The target is the methylamine utilization protein from Sphingomonadales.

Target sequence: MVEITPAGGVRPPTGFAWRAAMAQKDLTFTPGTLIVAKGAVVAFPNLDRVRHSIYSFSRIARFEIDLYGRDQTRTQKFDIAGGAALGCNIHDDMRGYVRVVETPFAAKTDGNGFVQISGIPAGNAAMTVWHPRLRAPASELRMNISMSGDFSRKIRVRLR

Starting minibinder: QDEETRSKNGNGNGRSTILVHLVYIEDPPADDVLQRRINALFKRLVRLQEAIERAGTPELLRQLEEAKRAGVEVQDAIEERN

Predicted complex (target, then binder):
């Protein structure tokens, strides 16, 4: 995913075009990666017939949600910017990711690795690339960019 | 490493649009053994906590929290690696 922070500052986001929700469905977290605004309350509806739990031990979010059943929903507030990895105590391979951002200029790449972000103030900005397996501290690649007109960037990212 | 292409469109309101293409490079097999092992440990500790809470054994809960804290120290080190 990509986030852009103008050097002149930003109005912190209160939300995005997508819901702050991550379902447990078909023994997965859906969506697998969710971008939320700092301070968002994320809903975790259980859409499976089995009970699920949720835990995170990531630096930005450490919590445990006990087992809950079909059609029940639990919530968690995410107050610290960064990336969190979520697990379920039932399935070893069940992982979800929440990226907590302080800029409205954030989006996930599509299946081909493309993302478009519009409405960014012209001038200097910081770009952060985040991926849970990114080979860098905090799984982040940071760079300076100059925002002017419409343009494109191609960035090679090493994964673990 | 990075490539940039600029449009000739004028920016009449001082707003920009960027198209980013991320190209992921990974060496097969991509193997994060350390992260997988700590993930498995956390899962087991969470399951154990449920059993201890049902049994009503407060001393074991204290010992479990110490084990979780040690695991968190490992997770923090993983997050700081290059």
């Amino acid at each position: 995913m990509v986030e852009i922070t103008p050097a002149g500052g930003v109005r912190p986001p209160t939300g995005f075009a997508w819901r702050a929700a991550m379902a447990q469905k078909d023994l997965t977290f859906t969506p697998g990666t969710l971008i939320v605004a700092k301070g968002a309350v994320v809903a975790f509806p259980n859409l499976d017939r089995v009970r699920h739990s949720i835990y995170s031990f990531s630096r930005i979010a450490r919590f445990e949600i006990d087992l809950y059943g079909r059609d029940q929903t639990r919530t968690q507030k995410f107050d610290i910017a960064g990336g969190a990895a979520l697990g379920c105590n039932i399935h070893d391979d069940m992982r979800g990711y929440v990226r907590v951002v302080e800029t409205p200029f954030a989006a996930k790449t599509d299946g081909n690795g493309f993302v478009q972000i519009s409405g960014i103030p012209a001038g200097n900005a910081a770009m952060t690339v985040w991926h849970p397996r990114l080979r860098a501290p905090a799984s982040e690649l940071r760079m300076n960019i100059s925002m002017s007109g419409d343009f494109s960037r191609k960035i090679r990212v090493r994964l673990r | 490493q990075d490539e940039e292409t600029r449009s000739k469109n004028g920016n009449g309101n001082g707003r920009s649009t960027i198209l980013v293409h991320l190209v992921y490079i990974e060496d097969p097999p991509a193997d994060d053994v350390l992260q997988r092992r700590i993930n498995a440990l956390f899962k087991r500790l969470v399951r154990l906590q449920e059993a201890i809470e049902r049994a009503g054994t407060p001393e074991l809960l204290r010992q479990l929290e110490e084990a979780k804290r040690a695991g968190v120290e490992v997770q923090d080190a993983i997050e700081e690696r290059n």

All structures and binding outcomes here are computed predictions, with no experimental measurement behind them.

The first mutant, Glu50Ile, alters a position in the binder's second helix that only grazes target Leu67 and Asn89. With this change, the binder's predicted hold on the target is essentially unchanged. Isoleucine brushes target Asp66 and Asn89, and probably sits too far out for its hydrophobicity to matter. The starting design is kept.

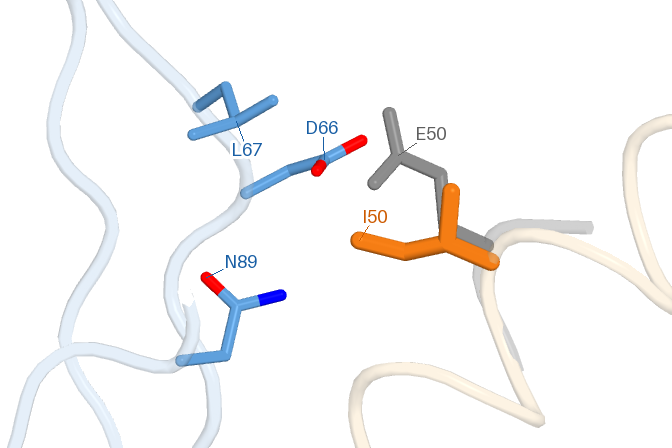
Glu50Ile near target Asp66, Leu67 and Asn89, with the old side chain gray, the new one orange and target residues blue. The close-ups each come from a single predicted structure, whose polar contacts are dashed; the description keeps to bonds found in a majority of the models.

Glu4Val/Ser16Gly changes a first-helix glutamate lying against target Phe151 and Arg153, and a strand serine that touches target Met147 and hydrogen-bonds to the backbone of Gly119, Ile120, Ser148 and Gly149. If both changes are introduced, the target is expected to find the binder much the same partner. Valine preserves the packing, while glycine retains only the backbone pairing with Gly119 and Ile120, which may suffice. Neither is adopted.

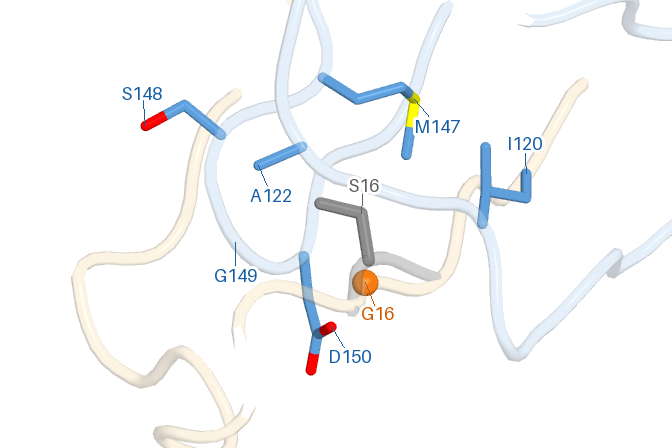
Ser16Gly beside target Ile120, Ala122 and the stretch from Met147 to Asp150.

Asn82Pro replaces the binder's C-terminal residue, which rests on target Pro137 and bonds through its backbone to target Arg160. This mutant is predicted to associate with the target more readily, and becomes the best design so far. Proline keeps the Arg160 bond but gives up the Pro137 contact. No new contact explains the gain, although the ring may stiffen the chain end in a useful conformation.

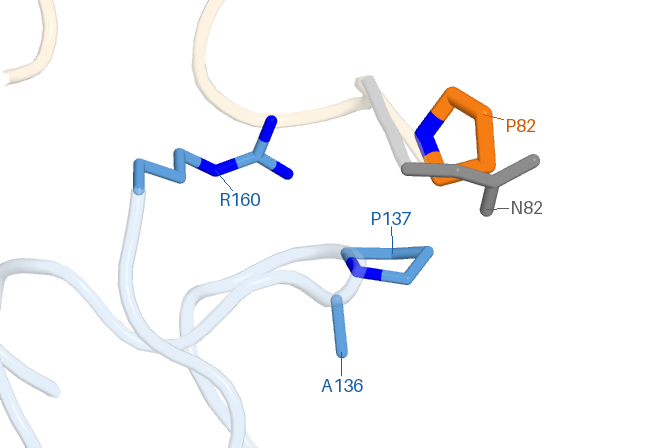
Asn82Pro with target Ala136, Pro137 and Arg160.

Glu79Pro falls late in the binder's third helix, where glutamate hydrogen-bonds to the backbone of target Arg59 and pairs its own backbone with target Ala138. Edited this way, the binder is predicted to bind far less strongly. Proline makes no lasting contact, and binder Asp32 and Asn39 lose their contacts with target Arg160 and Arg95, respectively. Lacking both a carboxylate and an amide hydrogen, proline could disrupt either the side-chain bond or the helix. Glutamate stays.

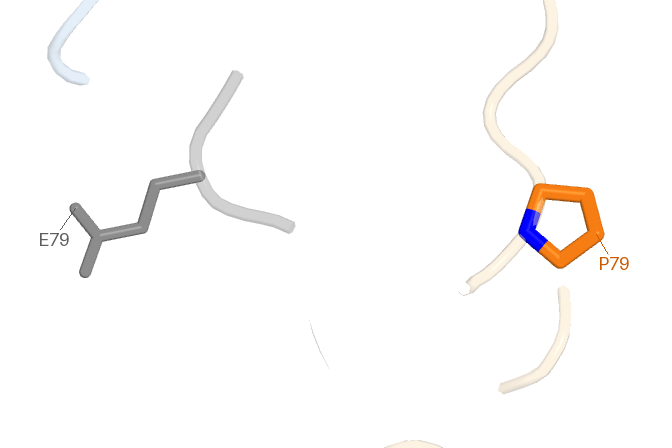
Glu79Pro, with the old binder superposed on the new pose and no target residue near enough to draw.

Next comes Asp31Glu, at a binder loop position in marginal contact with target Arg160. The resulting binder is computed to be about as tight as the best design so far. Glutamate carries the same charge and remains just as peripheral, so the extra length apparently offers nothing, and it is not retained.

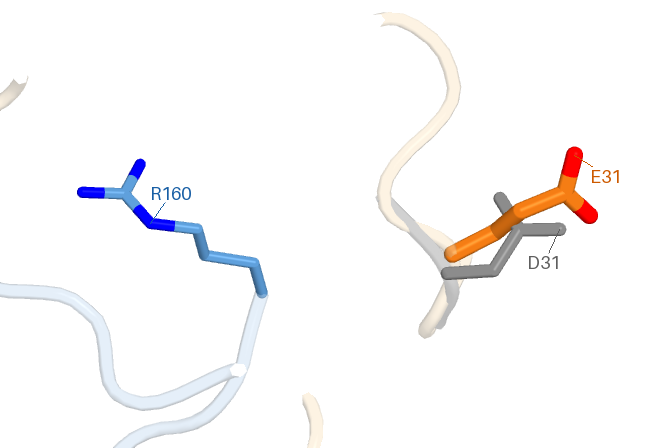
Asp31Glu next to target Arg160.

Thr17Ser removes a methyl group from the binder's strand, where threonine leans on target Gln116 and Ser118, hydrogen-bonds to Ser118, and makes backbone bonds with Gly149, Asp150 and Phe151. Predicted recognition of the target is intact in this mutant. Serine loses the Gln116 contact and the Ser118 bond, but bonds to Asp150 and preserves the pairing with Gly149 and Phe151. The backbone seems to matter more than the methyl, and the design stays as it is.

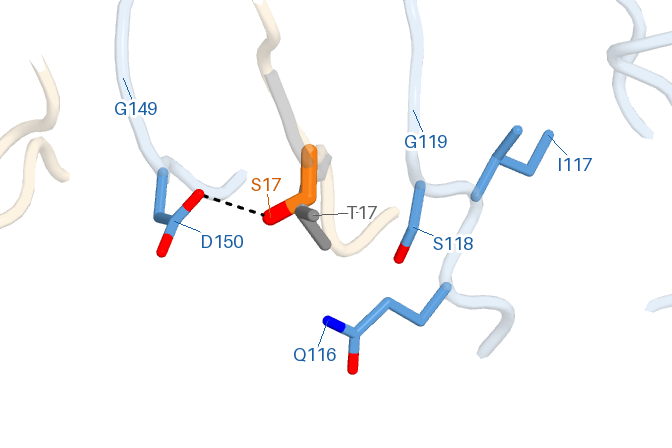
Thr17Ser among target Gln116 to Gly119, Gly149 and Asp150.

Glu79Gln returns to the binder glutamate linked to target Arg59 and Ala138, keeping its size but removing its charge. The modelled hold on the target loosens greatly. Like proline, glutamine finds no stable contact, and binder Val72 also parts from target Arg62. Because glutamine suits a helix, distortion alone is unlikely to explain both results. The carboxylate, a strong hydrogen-bond acceptor beside an arginine-rich loop, appears to be what is needed, and it is kept.

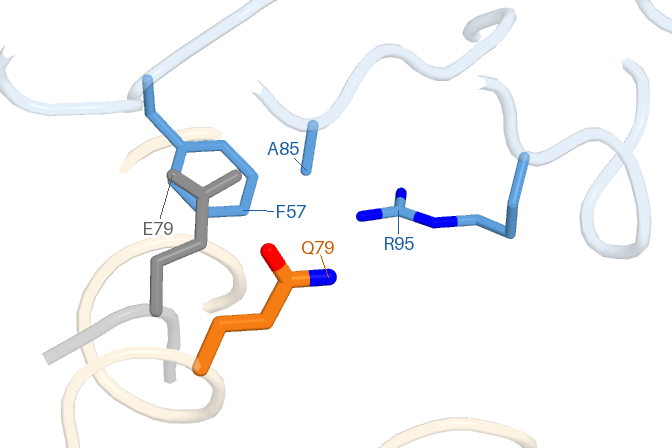
Glu79Gln, with the old binder superposed on the new pose and target Phe57, Ala85 and Arg95 drawn.

Glu59Ala/Leu64Tyr changes two residues of the binder's third helix, neither in steady contact with the target. If these are engineered in, the target is predicted to find the binder a much tighter partner, and both join Pro82 in the best design so far. Ala59 remains out of contact, whereas Tyr64 is long and polar enough to hydrogen-bond to target Tyr55. Binder Tyr24 also gains a bond to target Thr109, and binder Asp27 extends the backbone pairing to target Leu159, although binder Asn39 leaves target Arg95. The tyrosine is a plausible cause, but alanine could help by favoring the helix, and neither is tested alone.

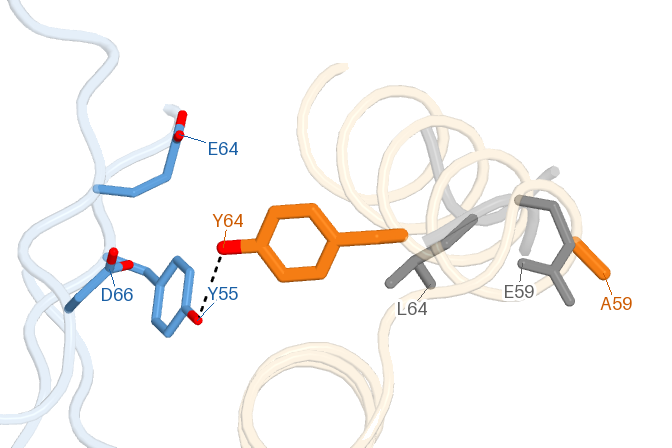
Glu59Ala/Leu64Tyr with target Tyr55, Glu64 and Asp66.

Ala55Asp places a charge in a binder loop, at a position with no regular target contact. The mutant is expected to associate as readily as the best design so far. Aspartate likewise finds no partner, presumably facing solvent, and is not carried forward.

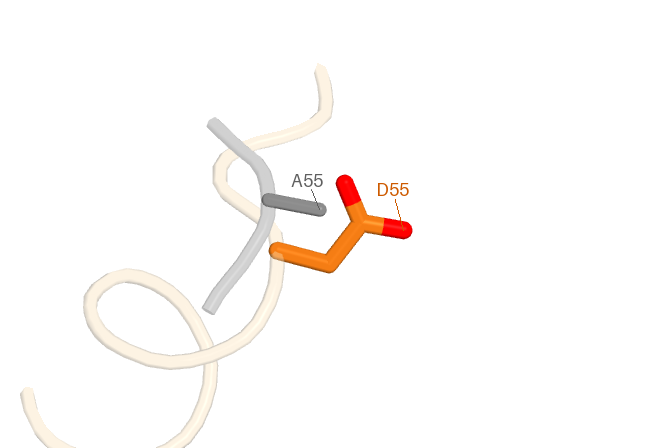
Ala55Asp, with no target residue close enough to be shown.

Ile38Met/Glu50Ile alters second-helix residues of the binder that now lie against target Phe57 and Leu67, respectively. So edited, the binder is predicted to bind about as strongly. Methionine maintains the Phe57 contact, suggesting that either hydrophobic side chain can cover this ring, while Ile50 only skims Leu67. Both changes are set aside.

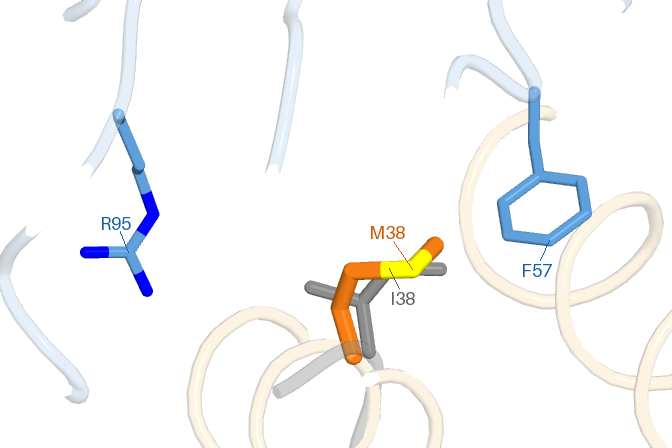
Ile38Met with target Phe57 and Arg95.

In Leu22Arg/Glu53Leu, the binder's strand leucine starts among target Val2, Thr109, Val129 and Ile155, and its second-helix glutamate forms a salt bridge with target Arg51. The resulting binder is computed to be far looser than the best design so far. Arginine bonds to target Thr109 and the Trp130 backbone but abandons Val2 and Ile155, and Leu53 has no steady partner. Placing a charge in a largely hydrophobic pocket is the likelier cost, although the lost salt bridge may contribute. The pair is discarded.

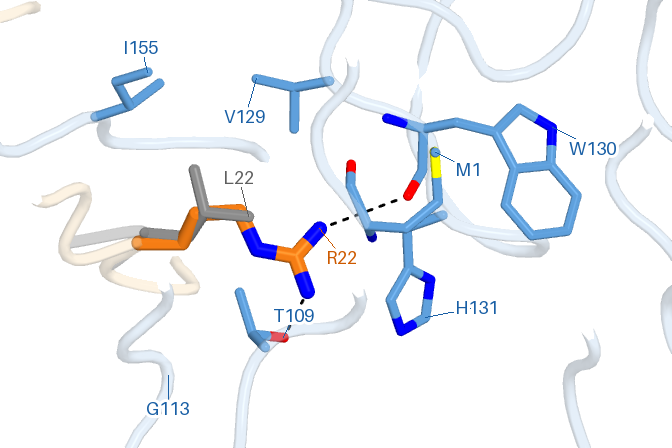
Leu22Arg amid target Met1, Thr109, Gly113, Val129, Trp130, His131 and Ile155.

Leu19Ile/Glu53Asp combines a change in the binder's strand, where leucine covers target Phe114, Gln116 and Ser152, with a shortening of the acid that pairs with target Arg51. Modelled recognition of the target is essentially preserved. Isoleucine loses Phe114 but keeps its backbone pairing, and aspartate no longer reaches Arg51. That salt bridge therefore seems dispensable, which points further to Arg22 in the preceding mutant. Neither change is kept.

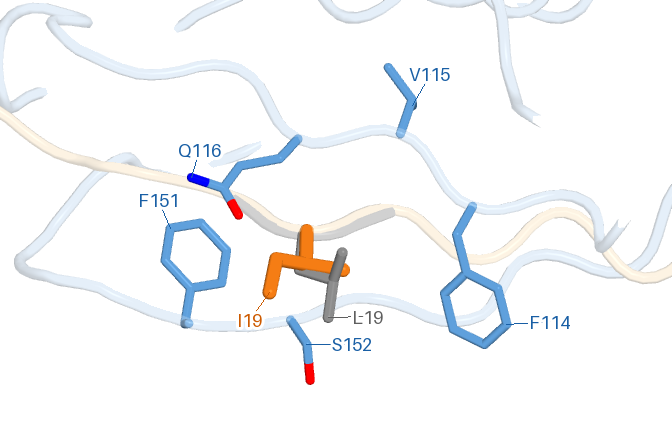
Leu19Ile beside target Phe114, Val115, Gln116, Phe151 and Ser152.

Arg81His changes a binder tail residue that lies against target Arg160, despite their like charges, and bonds to it through the backbone. With histidine, the predicted hold loosens markedly. The new residue has no persistent contact, and binder Pro82 now settles against target Ala136 and Pro137. Arginine's long side chain may position the tail well enough to outweigh any repulsion, and it remains in place.

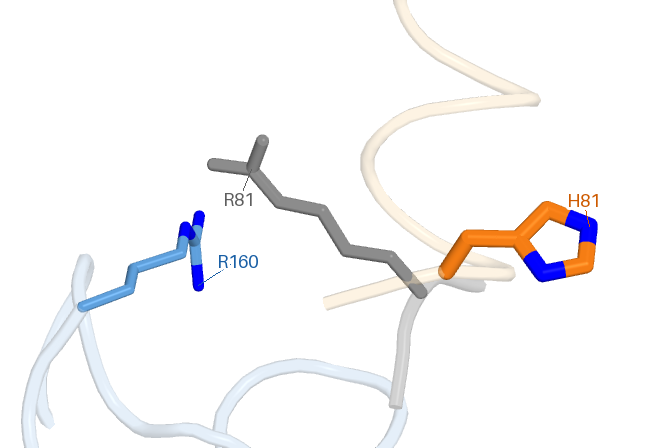
Arg81His near target Arg160.

Gln49Phe/Glu50Asp alters neighbors in the binder's second helix: glutamine touches target Asp66 and Leu67 and bonds to the Leu67 backbone, while glutamate rests on Leu67. If both are introduced, the target is expected to find a much looser partner. Phenylalanine keeps the packing but cannot make the bond, and although Asp50 gains a salt bridge with target Arg51, binder Tyr64 loses its bond to target Tyr55. The bulky ring may disturb this patch, or aspartate may weaken the helix; the pair does not distinguish these possibilities and is dropped.

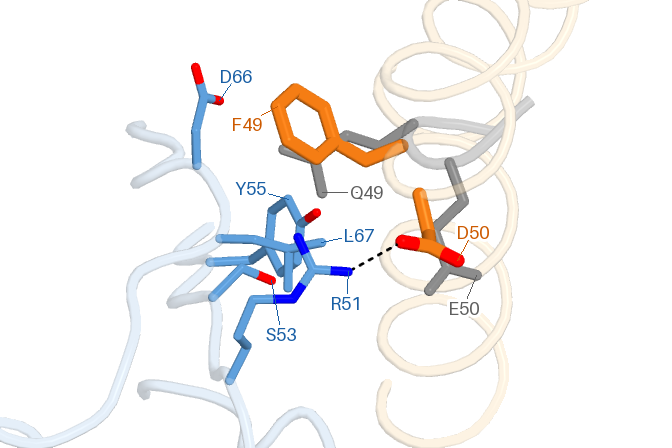
Gln49Phe/Glu50Asp with target Arg51, Ser53, Tyr55, Asp66 and Leu67.

Glu26Asn/Phe42Tyr changes a binder strand glutamate that touches target Leu159 and forms a salt bridge with Arg133, and a second-helix phenylalanine set against target Tyr55, Phe57, Gly87 and Arg95. The mutant is predicted to associate about as readily as the best design so far. Asparagine substitutes a hydrogen bond to Arg133 and loses Leu159, while tyrosine retains the packing except on Arg95. Each seems to preserve its main role, but neither is adopted.

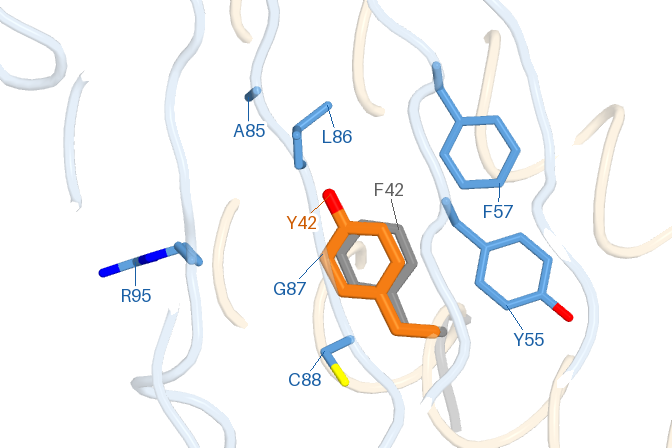
Phe42Tyr against target Tyr55, Phe57, Ala85 to Cys88 and Arg95.

The best design overall carries Glu59Ala/Leu64Tyr/Asn82Pro. It is predicted to bind far better than the starting design, with a confidently modelled interface.

Final sequence: QDEETRSKNGNGNGRSTILVHLVYIEDPPADDVLQRRINALFKRLVRLQEAIERAGTPALLRQYEEAKRAGVEVQDAIEERP

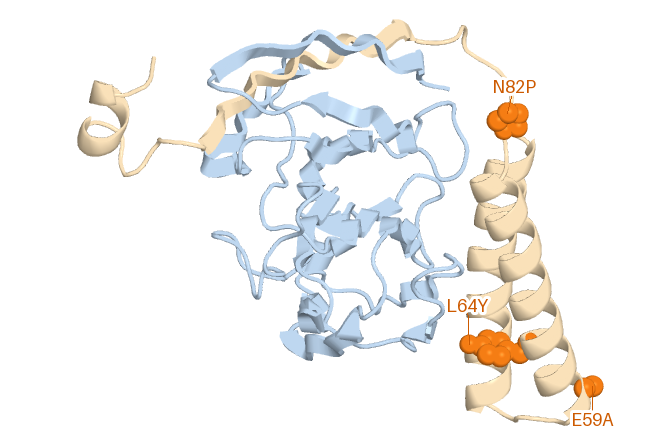
The final complex, with the target pale blue, the binder pale orange and the side chains that differ from the start shown as orange spheres.

For this target, the predictions favor a binder strand, spanning roughly residues 14 to 27, that pairs with the target's backbone along Gly113 to Ala122 and Gly149 to Leu159. Conservative changes at binder positions 17 and 19 are tolerated, whereas position 22 appears to need a hydrophobic side chain. The helices are best served by hydrophobic residues at 38 and 42, the latter aromatic in every design, over target Phe57, and by tyrosine at 64 reaching target Tyr55, a gain seen together with Ala59. At the binder's C-terminal end, the models prefer glutamate at 79 beside target Arg59, followed by Arg81 and Pro82 at target Arg160.

The predictions argue against removing the charge at binder position 79, placing histidine at 81, or introducing either Leu22Arg/Glu53Leu or Gln49Phe/Glu50Asp. The changes tried at peripheral positions 31 and 55, like isoleucine at 50, offer no predicted benefit.